# Side-chain replacements in a minibinder against a NADAR domain protein

The target was a NADAR domain-containing protein from Cyanobacteriota.

Target sequence: MAIYFYKADQPYGCFSNFSPHPVTIDGKQWPTVEHYYQAHKLLGTPDQPLMEMIRQVATPEEAAAIGRDRARTIRADWKTAKRSVMWRGVLTKFLTHLDLQQTLLKTGEEWLIEDSPRDYYWGCGKDGSGQNELGKMLMQVRTQIRNEISQTQRDRID

Starting minibinder: RLTREEFEVMLEYDDDSYEFMMVYEASREAHAGSPELVRGYDAAHDEYFAGGSLSEEQIELFMQ

Backbone model:
Amino acid sequence: MAIYFYKADQPYGCFSNFSPHPVTIDGKQWPTVEHYYQAHKLLGTPDQPLMEMIRQVATPEEAAAIGRDRARTIRADWKTAKRSVMWRGVLTKFLTHLDLQQTLLKTGEEWLIEDSPRDYYWGCGKDGSGQNELGKMLMQVRTQIRNEISQTQRDRID
Amino acid sequence: RLTREEFEVMLEYDDDSYEFMMVYEASREAHAGSPELVRGYDAAHDEYFAGGSLSEEQIELFMQ
């Protein structure tokens, strides 16, 4: 069985990068993973000053609009860097918010699928043929957290 | 329908994966009777999602 998620206000919406779960990375707080992701498209480019504007906007929709604007100069290595950026944001989110961590662990071994009709890389796209890289990443985070809990329990054996 | 320049810009932005898929699906459907062209479109699709750069030959498949 698979768990489909997409909108932050729907079942399993807390898995969405749009969910209102702040992350602190390198000493800066980002309101959502989406804010963090979109801002880091601009790192090292002439548009780097806009990263702070993205961090300060109230909603992930606003952050995405700034980062997706075709006027932006996106870092040249973005196609390969985006996985590391997303990993850092998503992992931090689930390590920071223990209620979300519990929700993620309770999914057991279920497939996690981002049901985005437009995103064929991070999501499954309109027809389900997309790469679902966000869902795969969430399953990897789930495994890593599970392994760390098991290691901590072994280290605490009395 | 897209100019070569517009297509190349689309290839550089990961936010355009929907638009890429629309072009890919339309091209593949239009040439469904040619196994060689279908294989070419599928190889370009795989390269795009692997984060690679399409070759000049691969870009040309979409320019008709």

Every structure and every verdict on binding below was predicted by computer, and none was measured.

## Alanine in place of Leu11, phenylalanine in place of Glu19

Leu11, in the binder's first helix, hydrogen-bonded through its backbone to the target's Lys79. Glu19, in the second helix, had no stable partner on the target. The double mutant came out behind in the prediction, so the starting sequence remained the working design.

Ala11 kept the backbone bond, and Phe19 found no lasting contact. The contacts did not explain the loss, and neither replacement could be blamed alone.

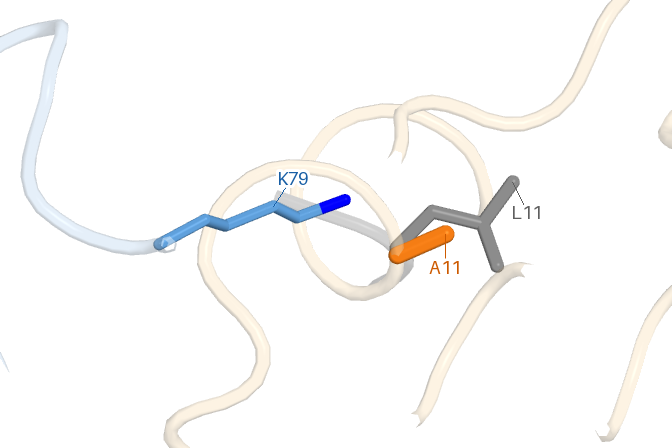
Alanine in place of Leu11 near Lys79, with the old side chain gray, the new one orange and the target blue. Dashes in these pictures mark polar contacts in a single prediction; some don't hold up in repeat predictions, and the text doesn't count them.

## Arginine in place of Tyr18

Tyr18, in the binder's second helix, rested against the target's Arg118. With arginine there, the prediction was essentially unchanged, and the replacement was not kept.

Arg18 still lay against Arg118, although this brought two positive charges together. Arginine's flat guanidinium group can stack much as a ring does, which may have offset the repulsion.

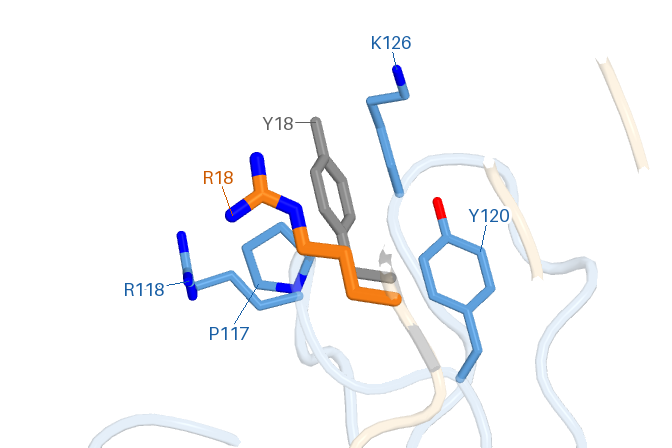
Arginine in place of Tyr18, with the target's Pro117, Arg118, Tyr120 and Lys126.

## Leucine in place of Gly52

Gly52, in a binder loop, only grazed the target's Lys79. The leucine mutant was far less likely to bind, by the model, and was dropped.

It could not be placed on the target with confidence, so there were no new contacts to interpret. Glycine allows backbone angles that other residues resist, and the loop may have needed that freedom or lacked room for leucine.

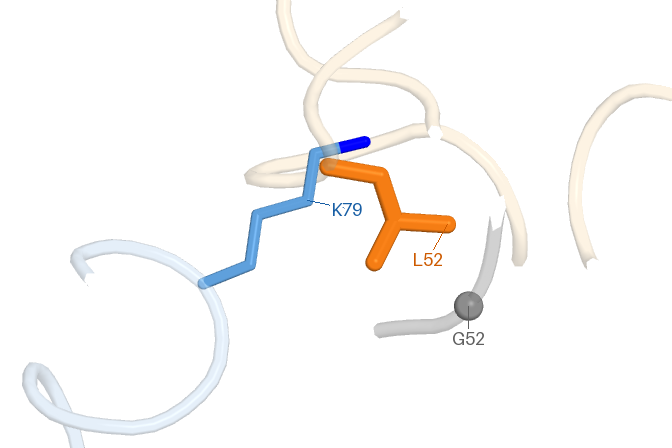
Leucine in place of Gly52, overlaid on the earlier design's pose beside the target's Lys79.

## Tyrosine in place of both Leu11 and Phe49

The binder's Leu11 made its backbone bond to the target's Lys79, while Phe49, in the third helix, nestled against the target's Tyr120, Tyr121 and Gln131. The prediction put this mutant far behind, and the working design stood.

No reliable arrangement of the complex emerged. An added hydroxyl at position 49 could be costly if buried without a partner, but this mutant could not separate the two replacements.

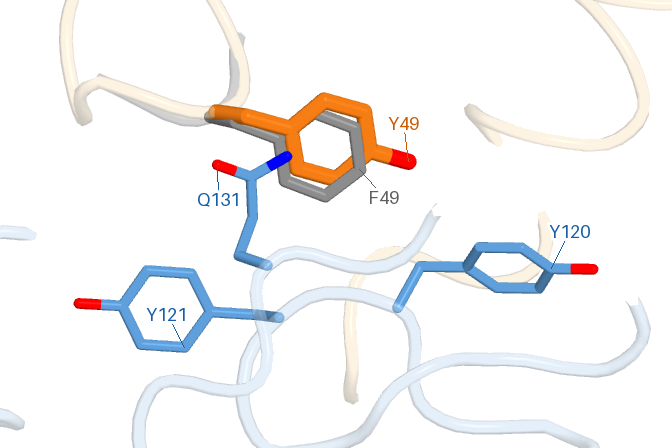
Tyrosine in place of Phe49, overlaid on the earlier design's pose with the target's Tyr120, Tyr121 and Gln131.

## Glycine in place of Ser17

Ser17, in the loop before the binder's second helix, brushed the target's Tyr120 and Tyr121. The glycine mutant came out ahead in the prediction and became the working design.

Gly17 itself only skimmed Tyr120, but the binder's nearby Asp15 gained a backbone hydrogen bond and a salt bridge to the target's Lys82. Glycine probably let the loop settle into a better shape. A replacement can act through its neighbours.

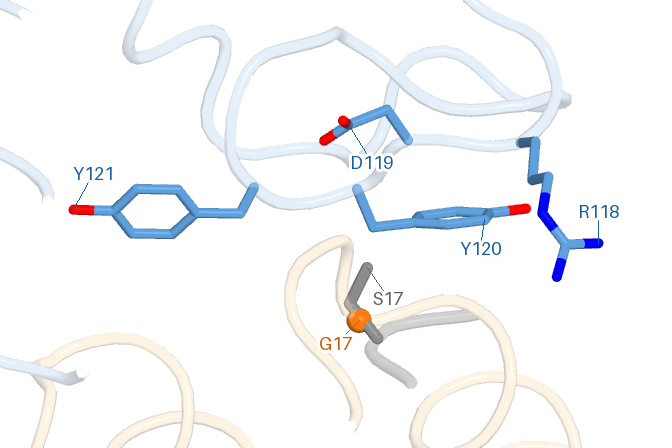
Glycine in place of Ser17, with the target's Arg118, Asp119, Tyr120 and Tyr121.

## Arginine in place of Glu25, alanine in place of Glu47

Glu25, in the binder's second helix, sat near another negative charge, the target's Asp127. Glu47, in the third helix, made no regular contact. By the model, the mutant was more likely to bind, and both replacements were carried forward.

Arg25 formed a salt bridge with Asp127, hydrogen-bonded to the target's Tyr120 and Ser129, and leaned on Tyr120. Ala47 remained unengaged. Relief of the charge repulsion was the likeliest reason for the gain, although the two replacements were not tested apart.

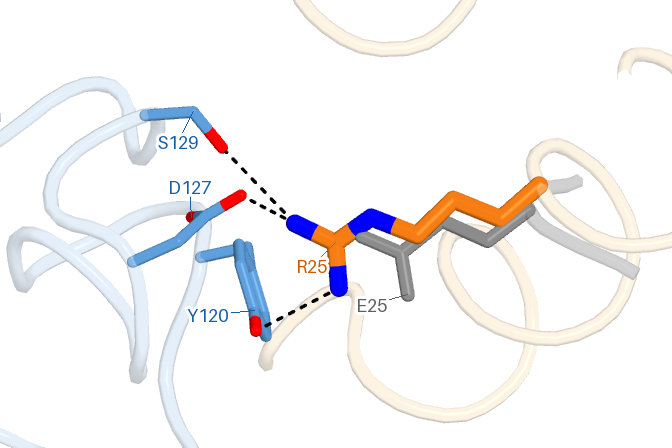
Arginine in place of Glu25, with the target's Tyr120, Asp127 and Ser129.

## Tyrosine in place of Leu11, glutamate in place of Tyr13

In the binder's first helix, Leu11 held the target's Lys79 through its backbone. Tyr13 lay against the target's Arg70 and Ile74 and hydrogen-bonded to the backbone of Arg72. This pair of replacements fell behind in the prediction and was set aside.

Tyr11 preserved the backbone bond, but Glu13 scarcely reached Ile74. The binder's Asp14 and Tyr48 also lost hydrogen bonds to Lys79, and its Asp15 no longer pressed against the target's Lys41. Losing the ring at position 13 may have loosened the region, though Tyr11 could have contributed.

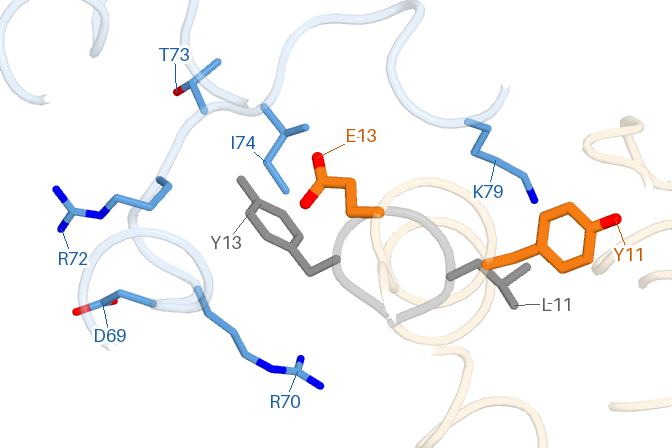
Glutamate in place of Tyr13 and tyrosine in place of Leu11, with the target's Arg70, Arg72, Ile74 and Lys79.

## Glutamate in place of Asp14, lysine in place of Met21

The binder's loop residue Asp14 made a backbone hydrogen bond to the target's Lys79, and Met21, in the second helix, rested on the target's Tyr120. The model rated the mutant less likely to bind, so neither replacement was kept.

Glu14 had no persistent contact. Lys21 stayed against Tyr120 and added a hydrogen bond to the target's Ser129. A disturbed loop, or a charge where nonpolar methionine had been, may have outweighed that new bond.

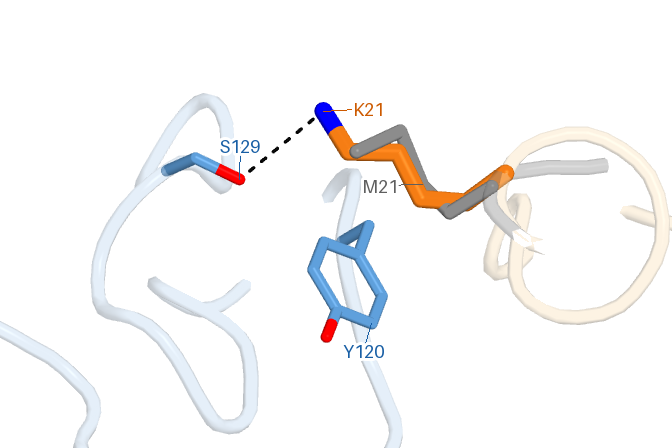
Lysine in place of Met21, with the target's Tyr120 and Ser129.

## Glutamine in place of Arg25, asparagine in place of His31

The binder's Arg25 engaged the target's Tyr120, Asp127 and Ser129, while His31, further along the same helix, had no consistent partner. The mutant came out about level in the prediction, leaving the working design unchanged.

Gln25 hydrogen-bonded to Asp127, and Asn31 gained no contact. The salt bridge appeared dispensable, unless the second replacement was masking its loss.

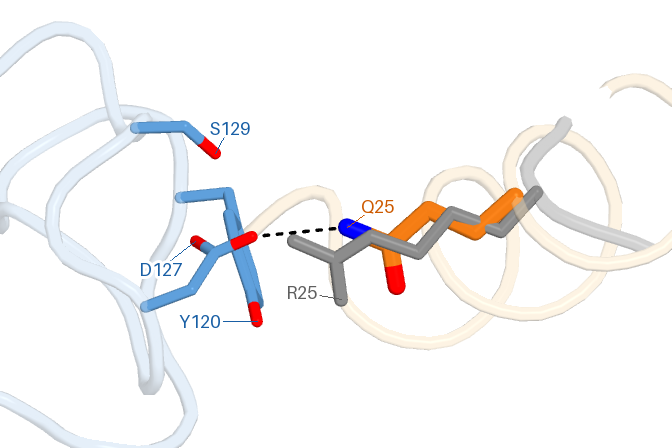
Glutamine in place of Arg25, with the target's Tyr120, Asp127 and Ser129.

## Isoleucine in place of Phe49

The ring of the binder's Phe49 met the target's Tyr120, Tyr121 and Gln131. Isoleucine left the mutant far behind in the prediction, and phenylalanine stayed.

Ile49 reached Gln131 but lost both tyrosines. Hydrophobicity alone was apparently not enough, as a shorter, branched side chain cannot offer aromatic neighbours the same flat surface.

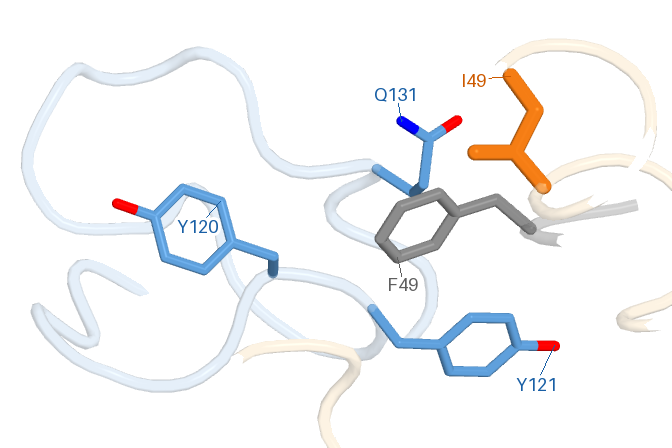
Isoleucine in place of Phe49, with the target's Tyr120, Tyr121 and Gln131.

## Methionine in place of Leu2

Leu2, near the binder's amino terminus, had no sustained contact with the target. Methionine made little difference to the prediction and was not adopted.

Met2 was equally uninvolved, consistent with a mild exchange of nonpolar residues outside the interface.

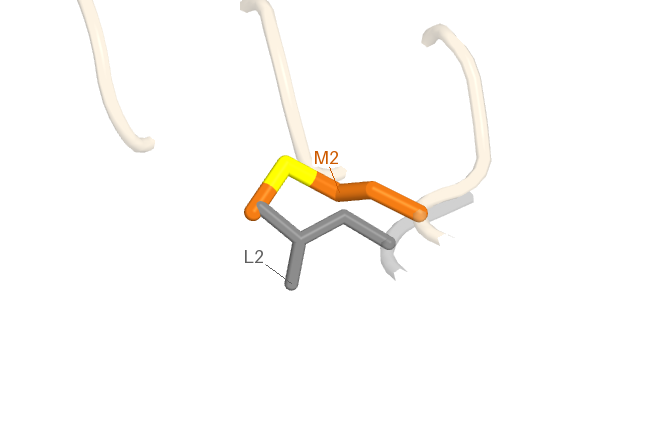
Methionine in place of Leu2, with no target residue near enough to show.

## Aspartate in place of Tyr13

The binder's Tyr13 combined packing against the target's Arg70 and Ile74 with a hydrogen bond to the Arg72 backbone. With aspartate, binding was less likely by the model, and the mutant was discarded.

Asp13 held no stable contact. Again the binder's Asp14 lost its bond to the target's Lys79, and Asp15 its packing against the target's Lys41. Both acidic replacements thus suggested that this site needed tyrosine's reach and surface more than a negative charge, despite the nearby arginines.

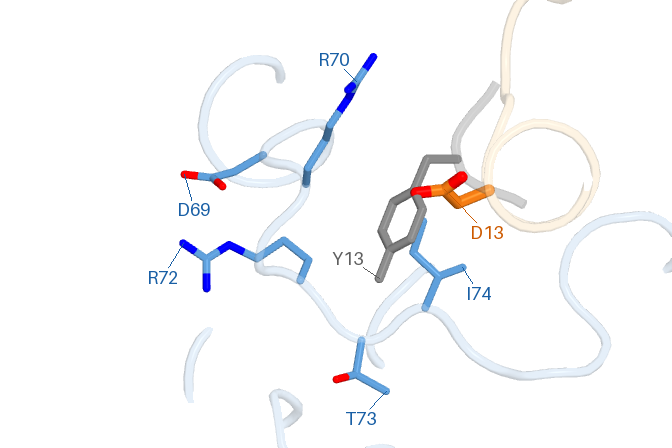
Aspartate in place of Tyr13, with the target's Asp69, Arg70, Arg72, Thr73 and Ile74.

## Tryptophan in place of Phe49

Phe49 joined the binder's third helix to the target's Tyr120, Tyr121 and Gln131. The tryptophan mutant trailed the working design by a wide margin in the prediction and was not kept.

Trp49 touched the same residues, so the contacts did not account for the drop. Together with the isoleucine result, this suggested a site closely matched to phenylalanine's size and shape.

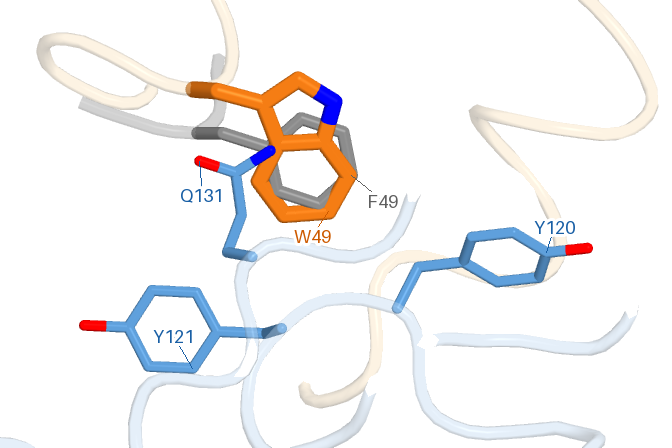
Tryptophan in place of Phe49, with the target's Tyr120, Tyr121 and Gln131.

## Serine in place of Ala32

Ala32, in the loop after the binder's second helix, had no regular target partner. The serine mutant was about as likely to bind, by the model, and alanine was retained.

Ser32 found no partner either, so its small hydroxyl probably had little bearing on the interface.

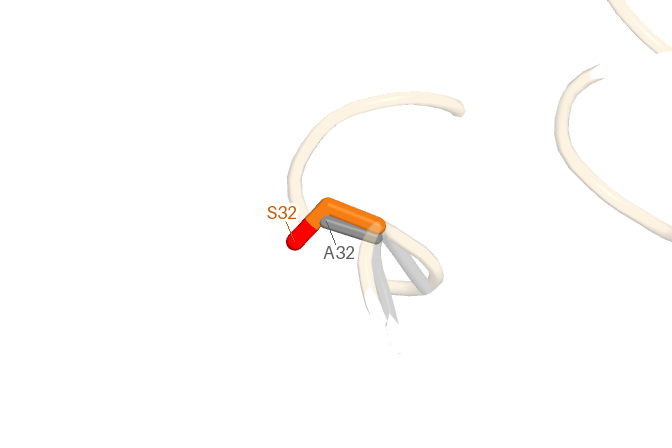
Serine in place of Ala32, with no target residue close enough to draw.

## Phenylalanine in place of Tyr18

In the working design, Tyr18 now lay against both Arg118 and Tyr120 of the target. The prediction hardly moved with phenylalanine, and tyrosine stayed.

Phe18 preserved both contacts, implying that the hydroxyl added little.

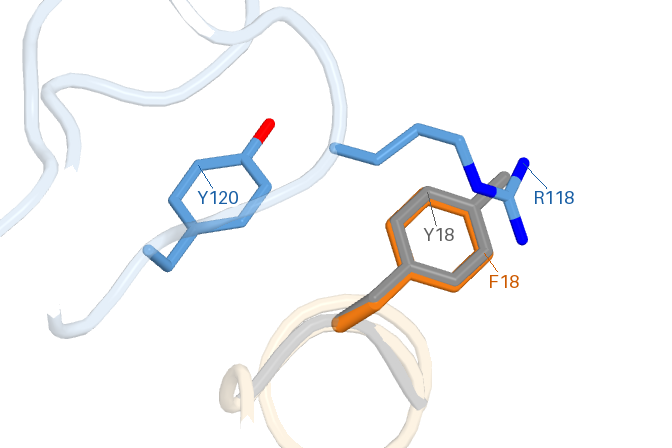
Phenylalanine in place of Tyr18, with the target's Arg118 and Tyr120.

## Glutamine in place of Arg25

This time the binder's Arg25, which paired with the target's Asp127 and bonded to Tyr120 and Ser129, was replaced alone. The mutant roughly tied with the working design in the prediction, so arginine remained.

Gln25 again made just a hydrogen bond to Asp127. Since a neutral donor served about as well, any earlier gain at this position probably came mostly from removing glutamate's negative charge.

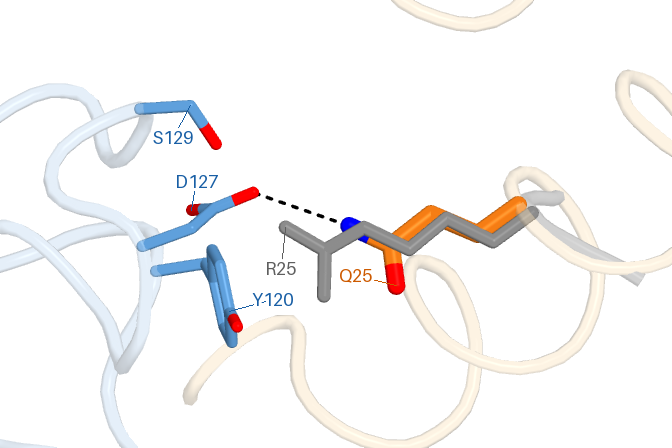
Glutamine in place of Arg25, beside the target's Tyr120, Asp127 and Ser129.

## Tyrosine in place of Glu19

In the working design, Glu19 of the second helix had a salt bridge to the target's Arg70. The tyrosine mutant came out neither ahead nor behind in the prediction and was not carried forward.

Tyr19 made no lasting contact. The lost bridge was presumably worth little, as is common when water competes for the charges.

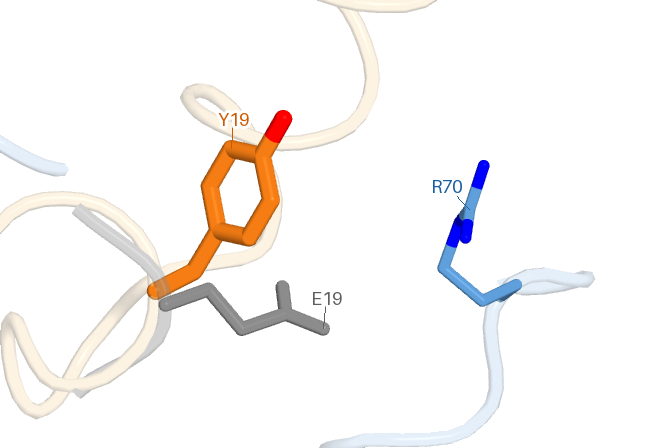
Tyrosine in place of Glu19, with the target's Arg70.

## Glutamine in place of Tyr18

The binder's Tyr18 set its ring against the target's Arg118 and Tyr120. Glutamine made the mutant less likely to bind, by the model, and the working design stood.

Gln18 touched Arg118 and hydrogen-bonded to it, but lost Tyr120. Because phenylalanine and, in an earlier design, arginine had been tolerated, the position seemed to favor a large side chain with a broad, flat group.

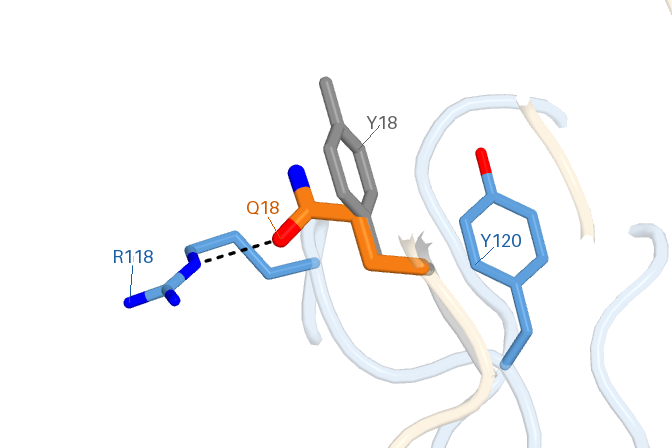
Glutamine in place of Tyr18, with the target's Arg118 and Tyr120.

## Tyrosine in place of Glu12

Glu12, in the binder's first helix, made only glancing contact with the target's Ile74 and Lys79. The prediction placed the tyrosine mutant ahead, and it became the working design.

Tyr12 lay against Ile74 and hydrogen-bonded to its backbone. This pairing of nonpolar surface with a polar bond apparently outweighed a loss elsewhere, as the binder's Asp15 gave up its packing and salt bridge with the target's Lys41.

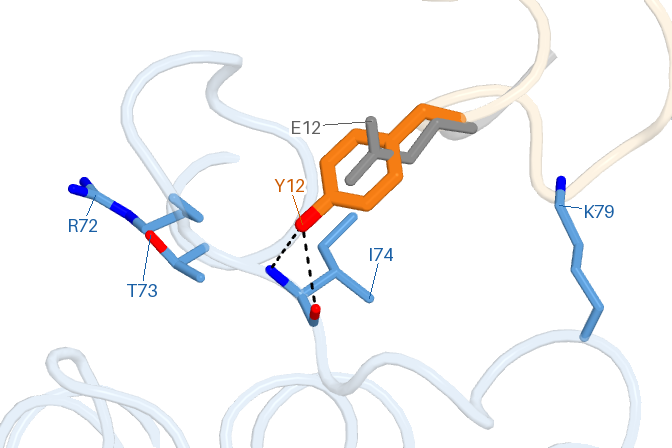
Tyrosine in place of Glu12, with the target's Arg72, Thr73, Ile74 and Lys79.

## The design with Tyr12, Gly17, Arg25 and Ala47

The best design of the series carried tyrosine in place of Glu12, glycine in place of Ser17, arginine in place of Glu25 and alanine in place of Glu47. It came out far ahead of the start in the prediction, with a confidently modelled interface.

Final sequence: RLTREEFEVMLYYDDDGYEFMMVYRASREAHAGSPELVRGYDAAHDAYFAGGSLSEEQIELFMQ

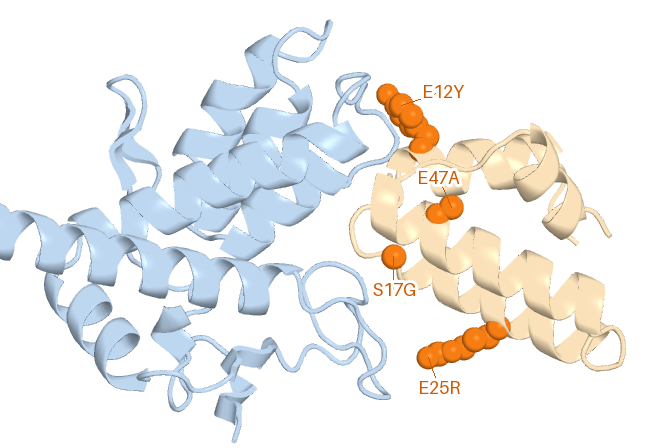
The whole final complex, with the target pale blue, the binder pale orange and the side chains that differ from the start as orange spheres.

## What this target wants from a binder

The predictions favored aromatic side chains at two target patches. At one, the binder's Tyr12 and Tyr13 covered the target's Arg70 and Ile74 and bonded to the backbone there. At the other, around the target's Arg118, Tyr120, Tyr121 and Gln131, they favored phenylalanine specifically at binder position 49 and a large, flat-faced side chain at 18, with Met21 alongside. Facing the target's Asp127, position 25 accepted a positive or a neutral hydrogen-bond donor.

The binder's acidic loop supplied polar contacts and fared better in the model with glycine at 17. Its Asp15 engaged the target's Tyr37, Trp78 and Lys82. Its Asp16, never varied, paired with the target's Arg118 and bonded backbone to backbone with Tyr120 and Tyr121. The target's Lys79 was held by the binder's Tyr48 and the backbones of Leu11 and Asp14.

The predictions most strongly disfavored replacing Phe49 or putting leucine at 52. They also went against an acid at 13, glutamine at 18 and probably an acid at 25. Replacements at 11, 14 and 21 appeared only in double mutants that came out behind, so they call for caution, while the mild changes at 2, 31 and 32 brought no predicted benefit.